Designing a minibinder against a predicted ferric uptake regulator

The target is a predicted ferric uptake regulator from Clostridia.

Target sequence: MNRDLSLYEKLIKKKGYKFTTQKRIVLLEMINANTHLSVNQIYERIKHTNIGLATVYRSLKIFDDLNIVKKININDINYYEMKIFSGKLLHVHFKCTKCNSIIDIDNIDLIIEYIKLNKKVEEENNLEVNDVNIMLSGVCSKCKGDKICQDQQSLEK

Starting binder: MKSIEEIVKELPIELFEAFLDSDDDELERAYERIYRRIFRQIDDPNDRIILEFKFKMFVRHLRRLR

Structure prediction before any mutation:
Amino acid sequence: MNRDLSLYEKLIKKKGYKFTTQKRIVLLEMINANTHLSVNQIYERIKHTNIGLATVYRSLKIFDDLNIVKKININDINYYEMKIFSGKLLHVHFKCTKCNSIIDIDNIDLIIEYIKLNKKVEEENNLEVNDVNIMLSGVCSKCKGDKICQDQQSLEK
Amino acid sequence: MKSIEEIVKELPIELFEAFLDSDDDELERAYERIYRRIFRQIDDPNDRIILEFKFKMFVRHLRRLR
């Protein structure tokens, strides 16, 4: 954690920004959360430090511009998660259309399948793929567990 | 006994440190040294595929930051 913070500080300074206490607070919260958070969720977690909401927005914009975080729009809400040093192999998100839960998917078999797809796309179309965003939509396991209600609706159609 | 997960977490840090510390003329050699050191440790073919992909994608990111 502290090693990562030093690297982020070096990147921010190399690109001409000051690494303020406020940026450090926002960044640490993002590192420690290890998931996607909206601006309001970040603010609620750190507002005890007397950081304003606008400061959170400005810090995240800088972090996004530097590829420190990734902005993900889900249902018209912007979420942020760590990117450049996150250790995540592939950013796959699943949205349940019944409960609106967002599930992060990072299983190794899925990553291998994506790598095969990526290679084929690049070779067959003479492309260089620099980024990927996968958002799946469907019904999560909890909402599938409500089979009685959902199956009855399907049968009635 | 480093897991693939630990190596995947460390790889971007090492590549970024090389990016910060190396002149343009030496940067590609630094990446090659990191590549060879890490991939000598990896026997599982699937782990190698994943790490090669992560290495490629992260180096592409670093090149865009220049």

All structures and outcomes here are computed predictions that have not been checked by experiment.

1. The first design combines L20W and N46I. Binder Leu20, in helix 1, rests against target Lys10 and Lys14, and binder Asn46, in helix 3, against target Ile112. Relative to the start, the pair weakens the predicted association and is dropped. Trp20 shifts to target Leu11, Lys14 and Lys15, Ile46 keeps the same partner, and binder Val8 loses target Leu89. The bulky indole may displace helix 1, though neither mutation is tested alone.

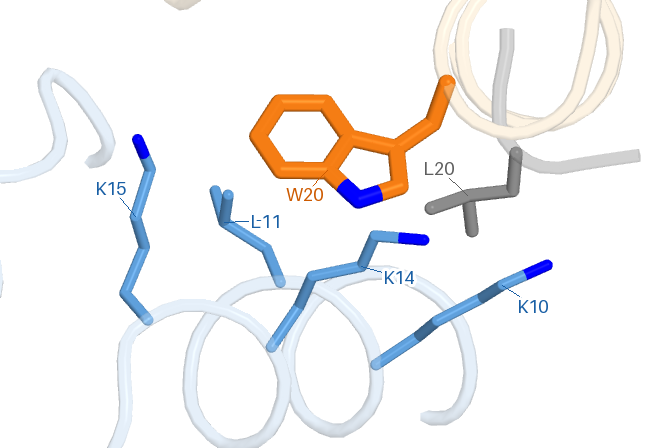
L20W beside target Lys10, Leu11, Lys14 and Lys15, with the old side chain gray, the new one orange and target residues blue. In every panel, a dashed line is a polar contact in that particular model; only those that persist from model to model count as bonds in the text.

2. Next come L20I and M57F, replacing the same leucine and a helix 3 methionine that touches target Asn130. The interface is likely worse than that of the start, which remains the running best. Phe57 adds target Asp131, but Ile20 keeps only target Lys10, and binder Phe58 loses target Phe85. Leucine's shape may suit position 20 better than a beta-branched one.

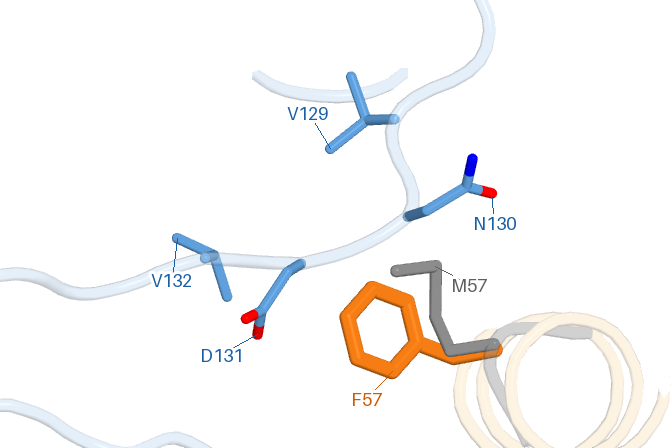
M57F with target Val129 through Val132.

3. M57R and F58R replace binder side chains lying against target Asn130 and against target Ile84 and Phe85, respectively. The predicted verdict is an impaired binder, so both are discarded. Arg58 hydrogen bonds to the target backbone at Ile84 and Ser86, while Arg57 only grazes the surface. Those bonds probably cannot repay the cost of partly burying two charges.

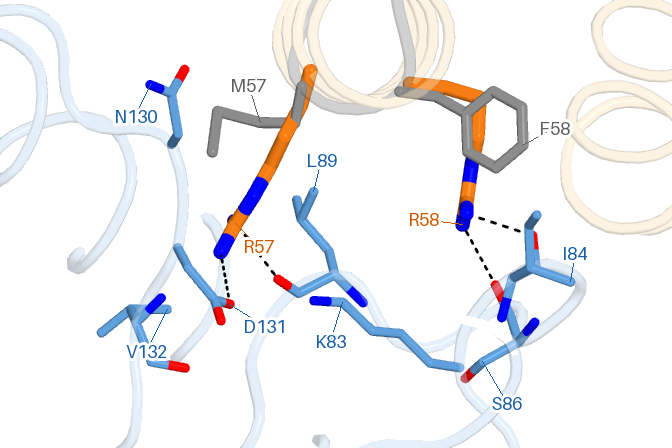
M57R and F58R near target Ile84, Ser86, Leu89 and Asn130.

4. E5L and F19Y alter helix 1, where Glu5 has no lasting partner and Phe19 leans on target Lys14. Following these mutations, the target is expected to be bound better, making this the running best. Leu5 reaches target Leu89, whose backbone also gains a hydrogen bond from binder Lys54, while Tyr19 skims target Lys14 and Lys15. The added hydrophobic contact is a plausible contributor.

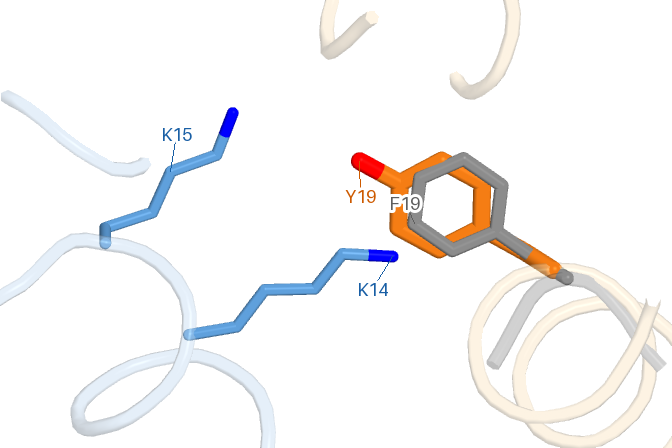
F19Y beside target Lys14 and Lys15.

5. F16L shrinks a binder residue touching target Leu7, Leu11 and Phe85, and A30I changes a helix 2 site off the interface. Predicted binding is about unchanged, and the running best stands. Leu16 gives up target Leu11, but binder Leu20 picks it up, which may compensate.

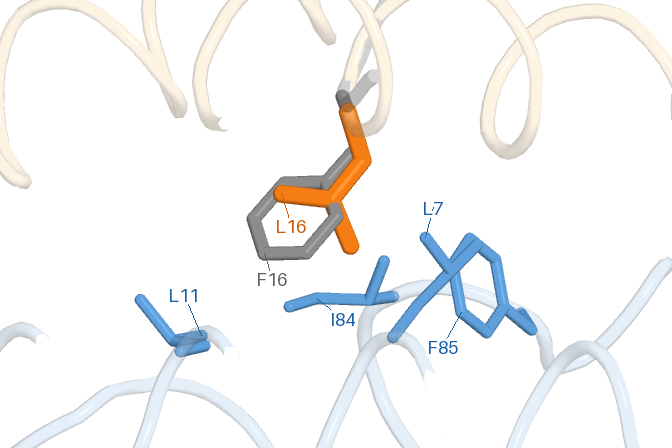
F16L among target Leu7, Leu11, Ile84 and Phe85.

6. Here K54M and H61Y are examined. In helix 3, Lys54 hydrogen bonds to the target backbone at Lys88 and Leu89, and His61 contacts target Asn67 and Ile84. Modelled binding is enhanced, and both carry forward. Met54 lies against target Leu89, while Tyr61 keeps the histidine's partners and adds a hydrogen bond to the backbone of target Leu66. Either the nonpolar packing or tyrosine's longer reach could be responsible.

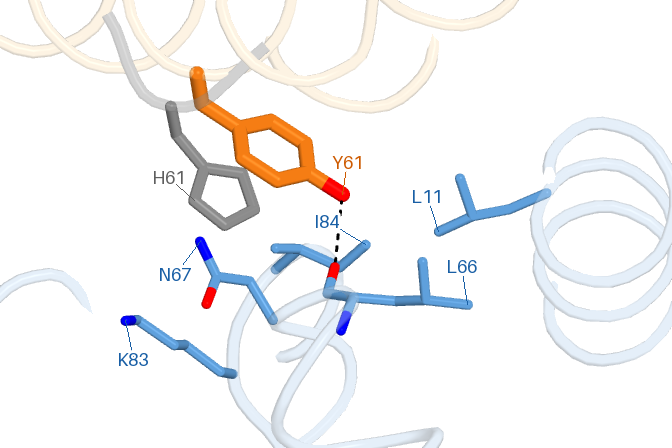
H61Y near target Leu66, Asn67 and Ile84.

7. L5R and P12K go into helix 1, where Leu5 now only brushes target Ile108 and Pro12 sits on target Phe85. The pair strengthens the computed association and joins the running best. Arg5 forms a salt bridge with target Asp106, bonds to the target backbone there and at Gly87, and contacts target Leu89 and Ile108. Lys12 retains the proline's partner and bonds to the backbone of target Ile84, while binder Lys9 gains target Asp4 and Phe85. Long side chains with donor tips seem to suit these target loops, and removing proline may also steady the helix.

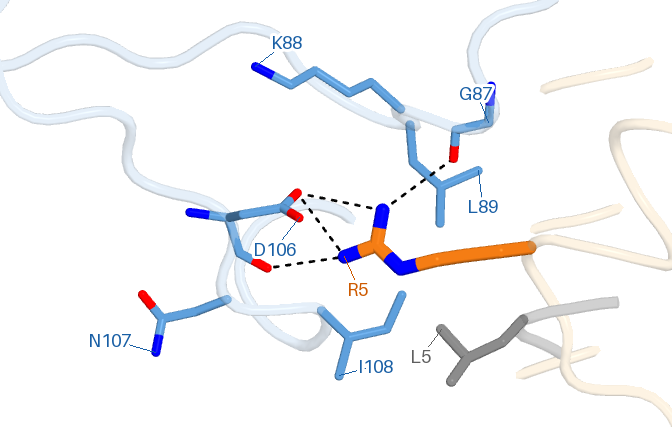
L5R with target Gly87, Leu89, Asp106 and Ile108.

8. This design carries R5M, E17D and K56D. Binder Arg5 and Lys56 pair with target Asp106 and Glu122, while Glu17 grazes target Arg3 and Leu7. The interface is likely on a par with that of the running best, which stays. Both salt bridges vanish, but Met5 still covers target Leu89 and Ile108. Packing may matter as much as charge here, since exposed ion pairs compete with water.

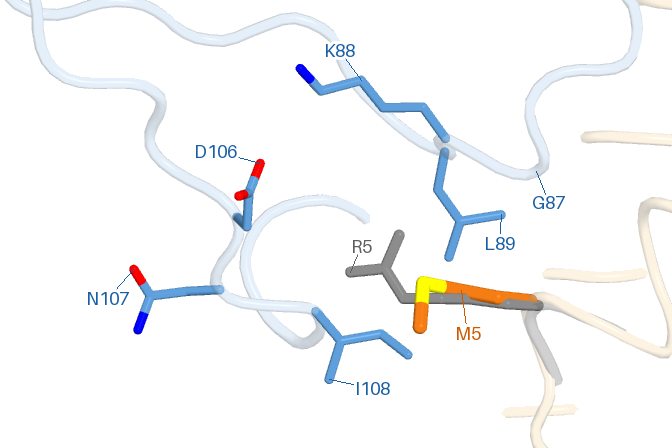
R5M with target Gly87, Leu89, Asp106 and Ile108.

9. F16L is now paired with F55Y. Binder Phe16 touches target Leu7, Lys10, Leu11 and Phe85, whereas Phe55 has no stable target partner. The modelled verdict is an equivalent binder, and neither is kept. Leu16 retains only target Phe85, but binder Glu17 and Leu20 take up target Leu7 and Leu11, again suggesting that neighbours compensate.

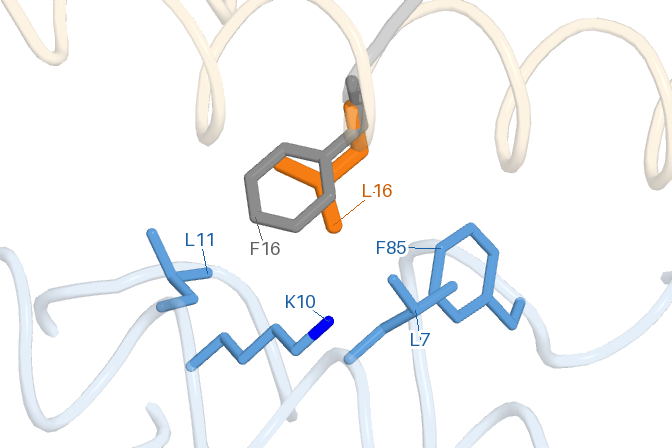
F16L among target Leu7, Lys10, Leu11 and Phe85.

10. E17N, F53A and R60L come together. Binder Glu17 is marginal, Phe53 spans target Ile111, Tyr114, Ile115 and Asn118, and binder Arg60 engages target Glu122, Glu128 and Val129. The target is expected to be bound about as well as by the running best, which is retained. Ala53 keeps only target Ile115, and Leu60 lies along target Glu128 and Asn130. Binder Ile50 shifts onto target Leu89 and Ile115, but the contacts don't fully explain this tolerance.

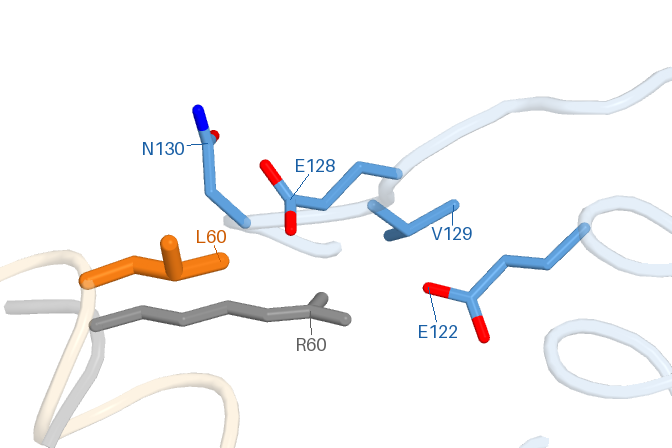
R60L near target Glu122, Glu128, Val129 and Asn130.

11. R60E and R64K change two helix 3 arginines, one salt-bridged to target Glu122 and the other hydrogen bonded to target Asn130. Relative to the running best, predicted binding deteriorates, and the pair is dropped. Glu60 sits close to target Glu128, and Lys64 holds no lasting contact. Since leucine is tolerated at 60, charge repulsion or the loss at 64 is a likelier cause than the missing salt bridge.

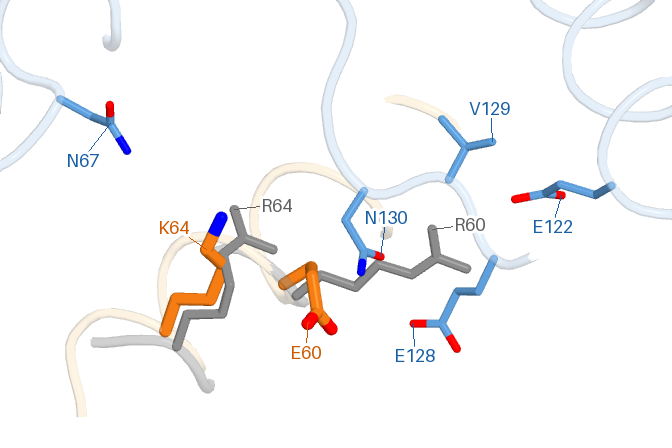
R60E and R64K near target Glu122, Glu128 and Asn130.

12. Here the mutations are K9H and E32R. Binder Lys9 pairs with target Asp4 and bonds to the backbone of target Phe85, while Glu32, in helix 2, is off the interface. Computed binding is essentially unaffected, so neither is adopted. His9 rests against target Phe85, perhaps offsetting the lost polar contacts.

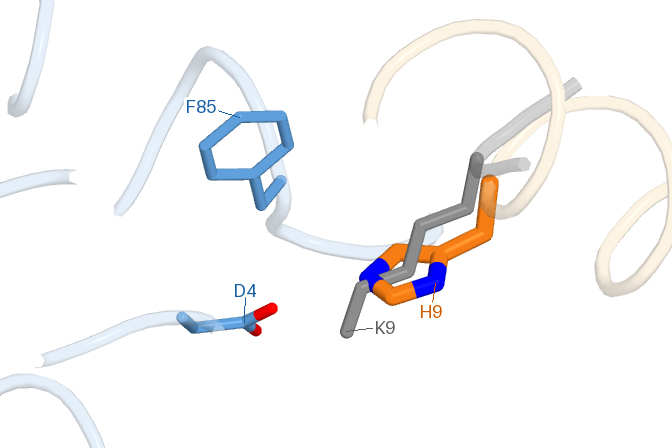
K9H beside target Asp4 and Phe85.

13. D23Q changes a binder loop residue with no regular partner, and N46T one that touches target Ile112. They leave the predicted association much as it was, and the running best holds. Gln23 stays free and Thr46 keeps the same contact, which probably explains the tie.

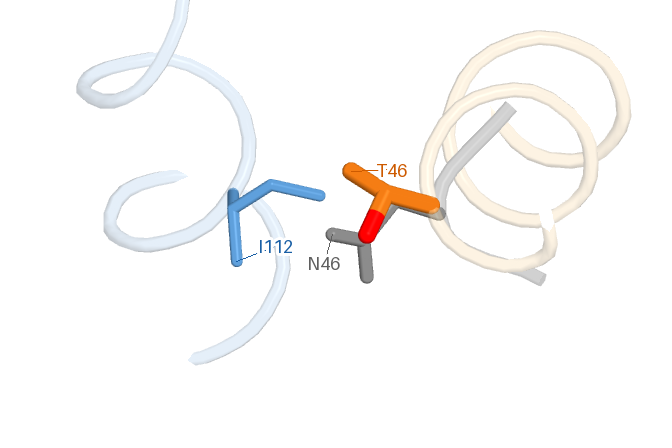
N46T beside target Ile112.

14. M57Q and F58L replace binder residues resting on target Asn130 and Phe85. The interface is likely about equal to that of the running best, so neither is kept. Gln57 bonds to the backbone of target Val129, while Leu58 falls out of contact. Gain and loss may cancel.

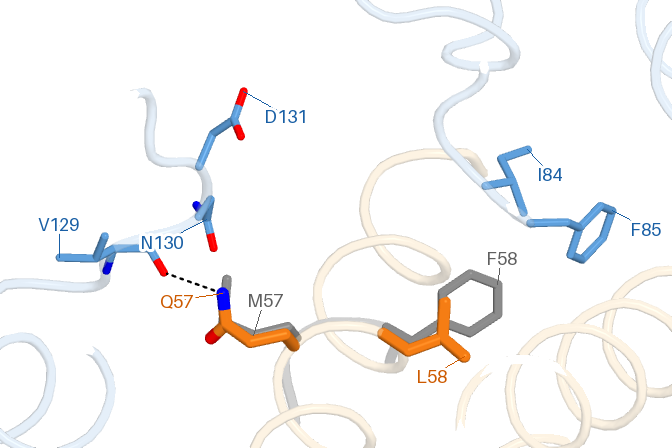
M57Q and F58L with target Ile84, Phe85, Val129 and Asn130.

15. K9H, I13A and F16L line one face of helix 1. All three old residues touch target Phe85, and between them they also reach target Asp4, Leu7, Lys10 and Leu11. The predicted verdict is an improved binder, which becomes the running best. All three replacements contact target Phe85, His9 hydrogen bonds to target Asp4, and Ala13 meets target Arg3. Binder Glu17 and Leu20 now cover target Leu7. K9H and F16L bring no gain in earlier designs, so I13A or the combination may let the helix settle better.

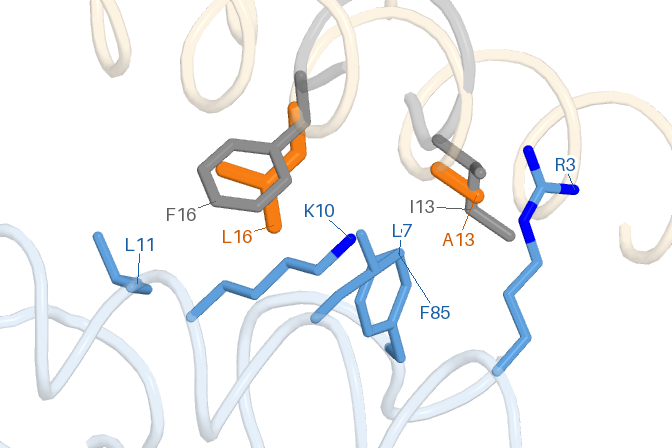
I13A and F16L among target Arg3, Leu7, Lys10, Leu11 and Phe85.

16. D21N, I49M and F55Y follow. Binder Asp21 skims target Lys10, Ile49 contacts target Ile112 and Ile115, and binder Phe55 remains unengaged. The target is expected to be bound about equally well, and the running best stays. Met49 keeps both partners, suggesting that either hydrophobic side chain serves. A new salt bridge from binder Glu10 to target Arg3 brings no evident benefit.

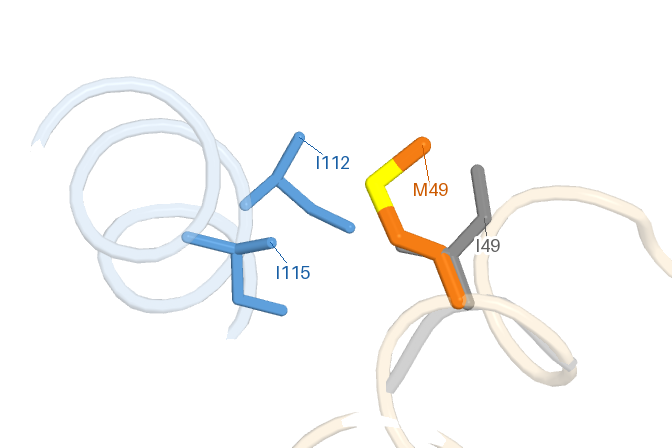
I49M against target Ile112 and Ile115.

17. I4V and A13H alter helix 1, where Ile4 touches target Ile108 and Ala13 touches target Arg3 and Phe85. Modelled binding remains about the same, and neither is adopted. Val4 keeps its partner, while His13 adds target Leu7 and a hydrogen bond to target Asp4. Because histidine fits too, small size at 13 is unlikely to explain design 15 on its own.

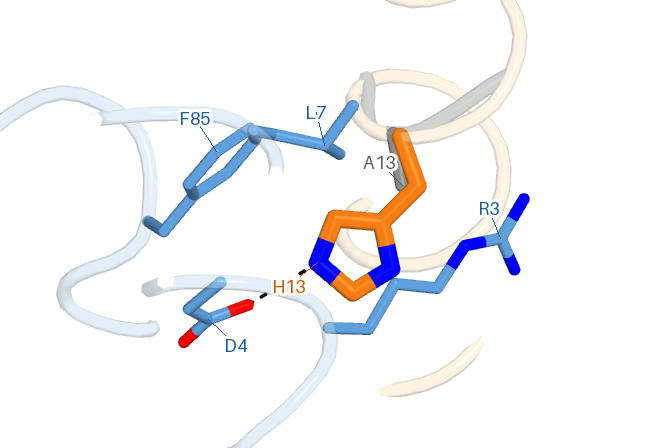
A13H with target Arg3, Asp4, Leu7 and Phe85.

Design 15 is the best overall, with a confidently modelled interface and far better predicted binding than the start. It carries E5R, K9H, P12K, I13A, F16L, F19Y, K54M and H61Y.

Final binder: MKSIREIVHELKAELLEAYLDSDDDELERAYERIYRRIFRQIDDPNDRIILEFMFKMFVRYLRRLR

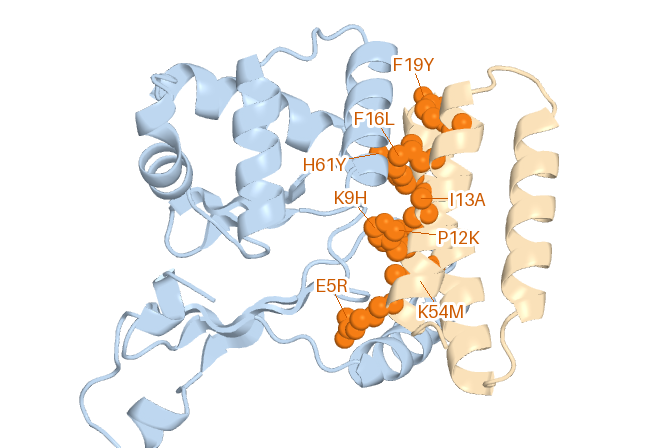
The final complex, with the target pale blue, the binder pale orange and side chains that differ from the start as orange spheres.

The predictions favor an interface carried by binder helices 1 and 3. On helix 1, they favor a long side chain at 5, arginine or methionine, reaching target Ile108. Binder His9, Lys12, Leu16 and alanine or histidine at 13 gather around target Phe85, and binder Leu20 covers the target helix from Leu7 to Lys14. On helix 3, they favor hydrophobic residues at 49 and 50 facing target Ile111, Ile112 and Ile115, along with the binder pair Met54 and Tyr61, and binder Arg64 beside target Asn130. The salt bridges from binder positions 5, 56 and 60 appear replaceable, as does the ring at 53.

The predictions disfavor tryptophan or isoleucine at binder position 20, paired arginines at 57 and 58, and an acid at 60 facing target Glu128. Each appears only alongside another mutation, so individual blame remains an inference.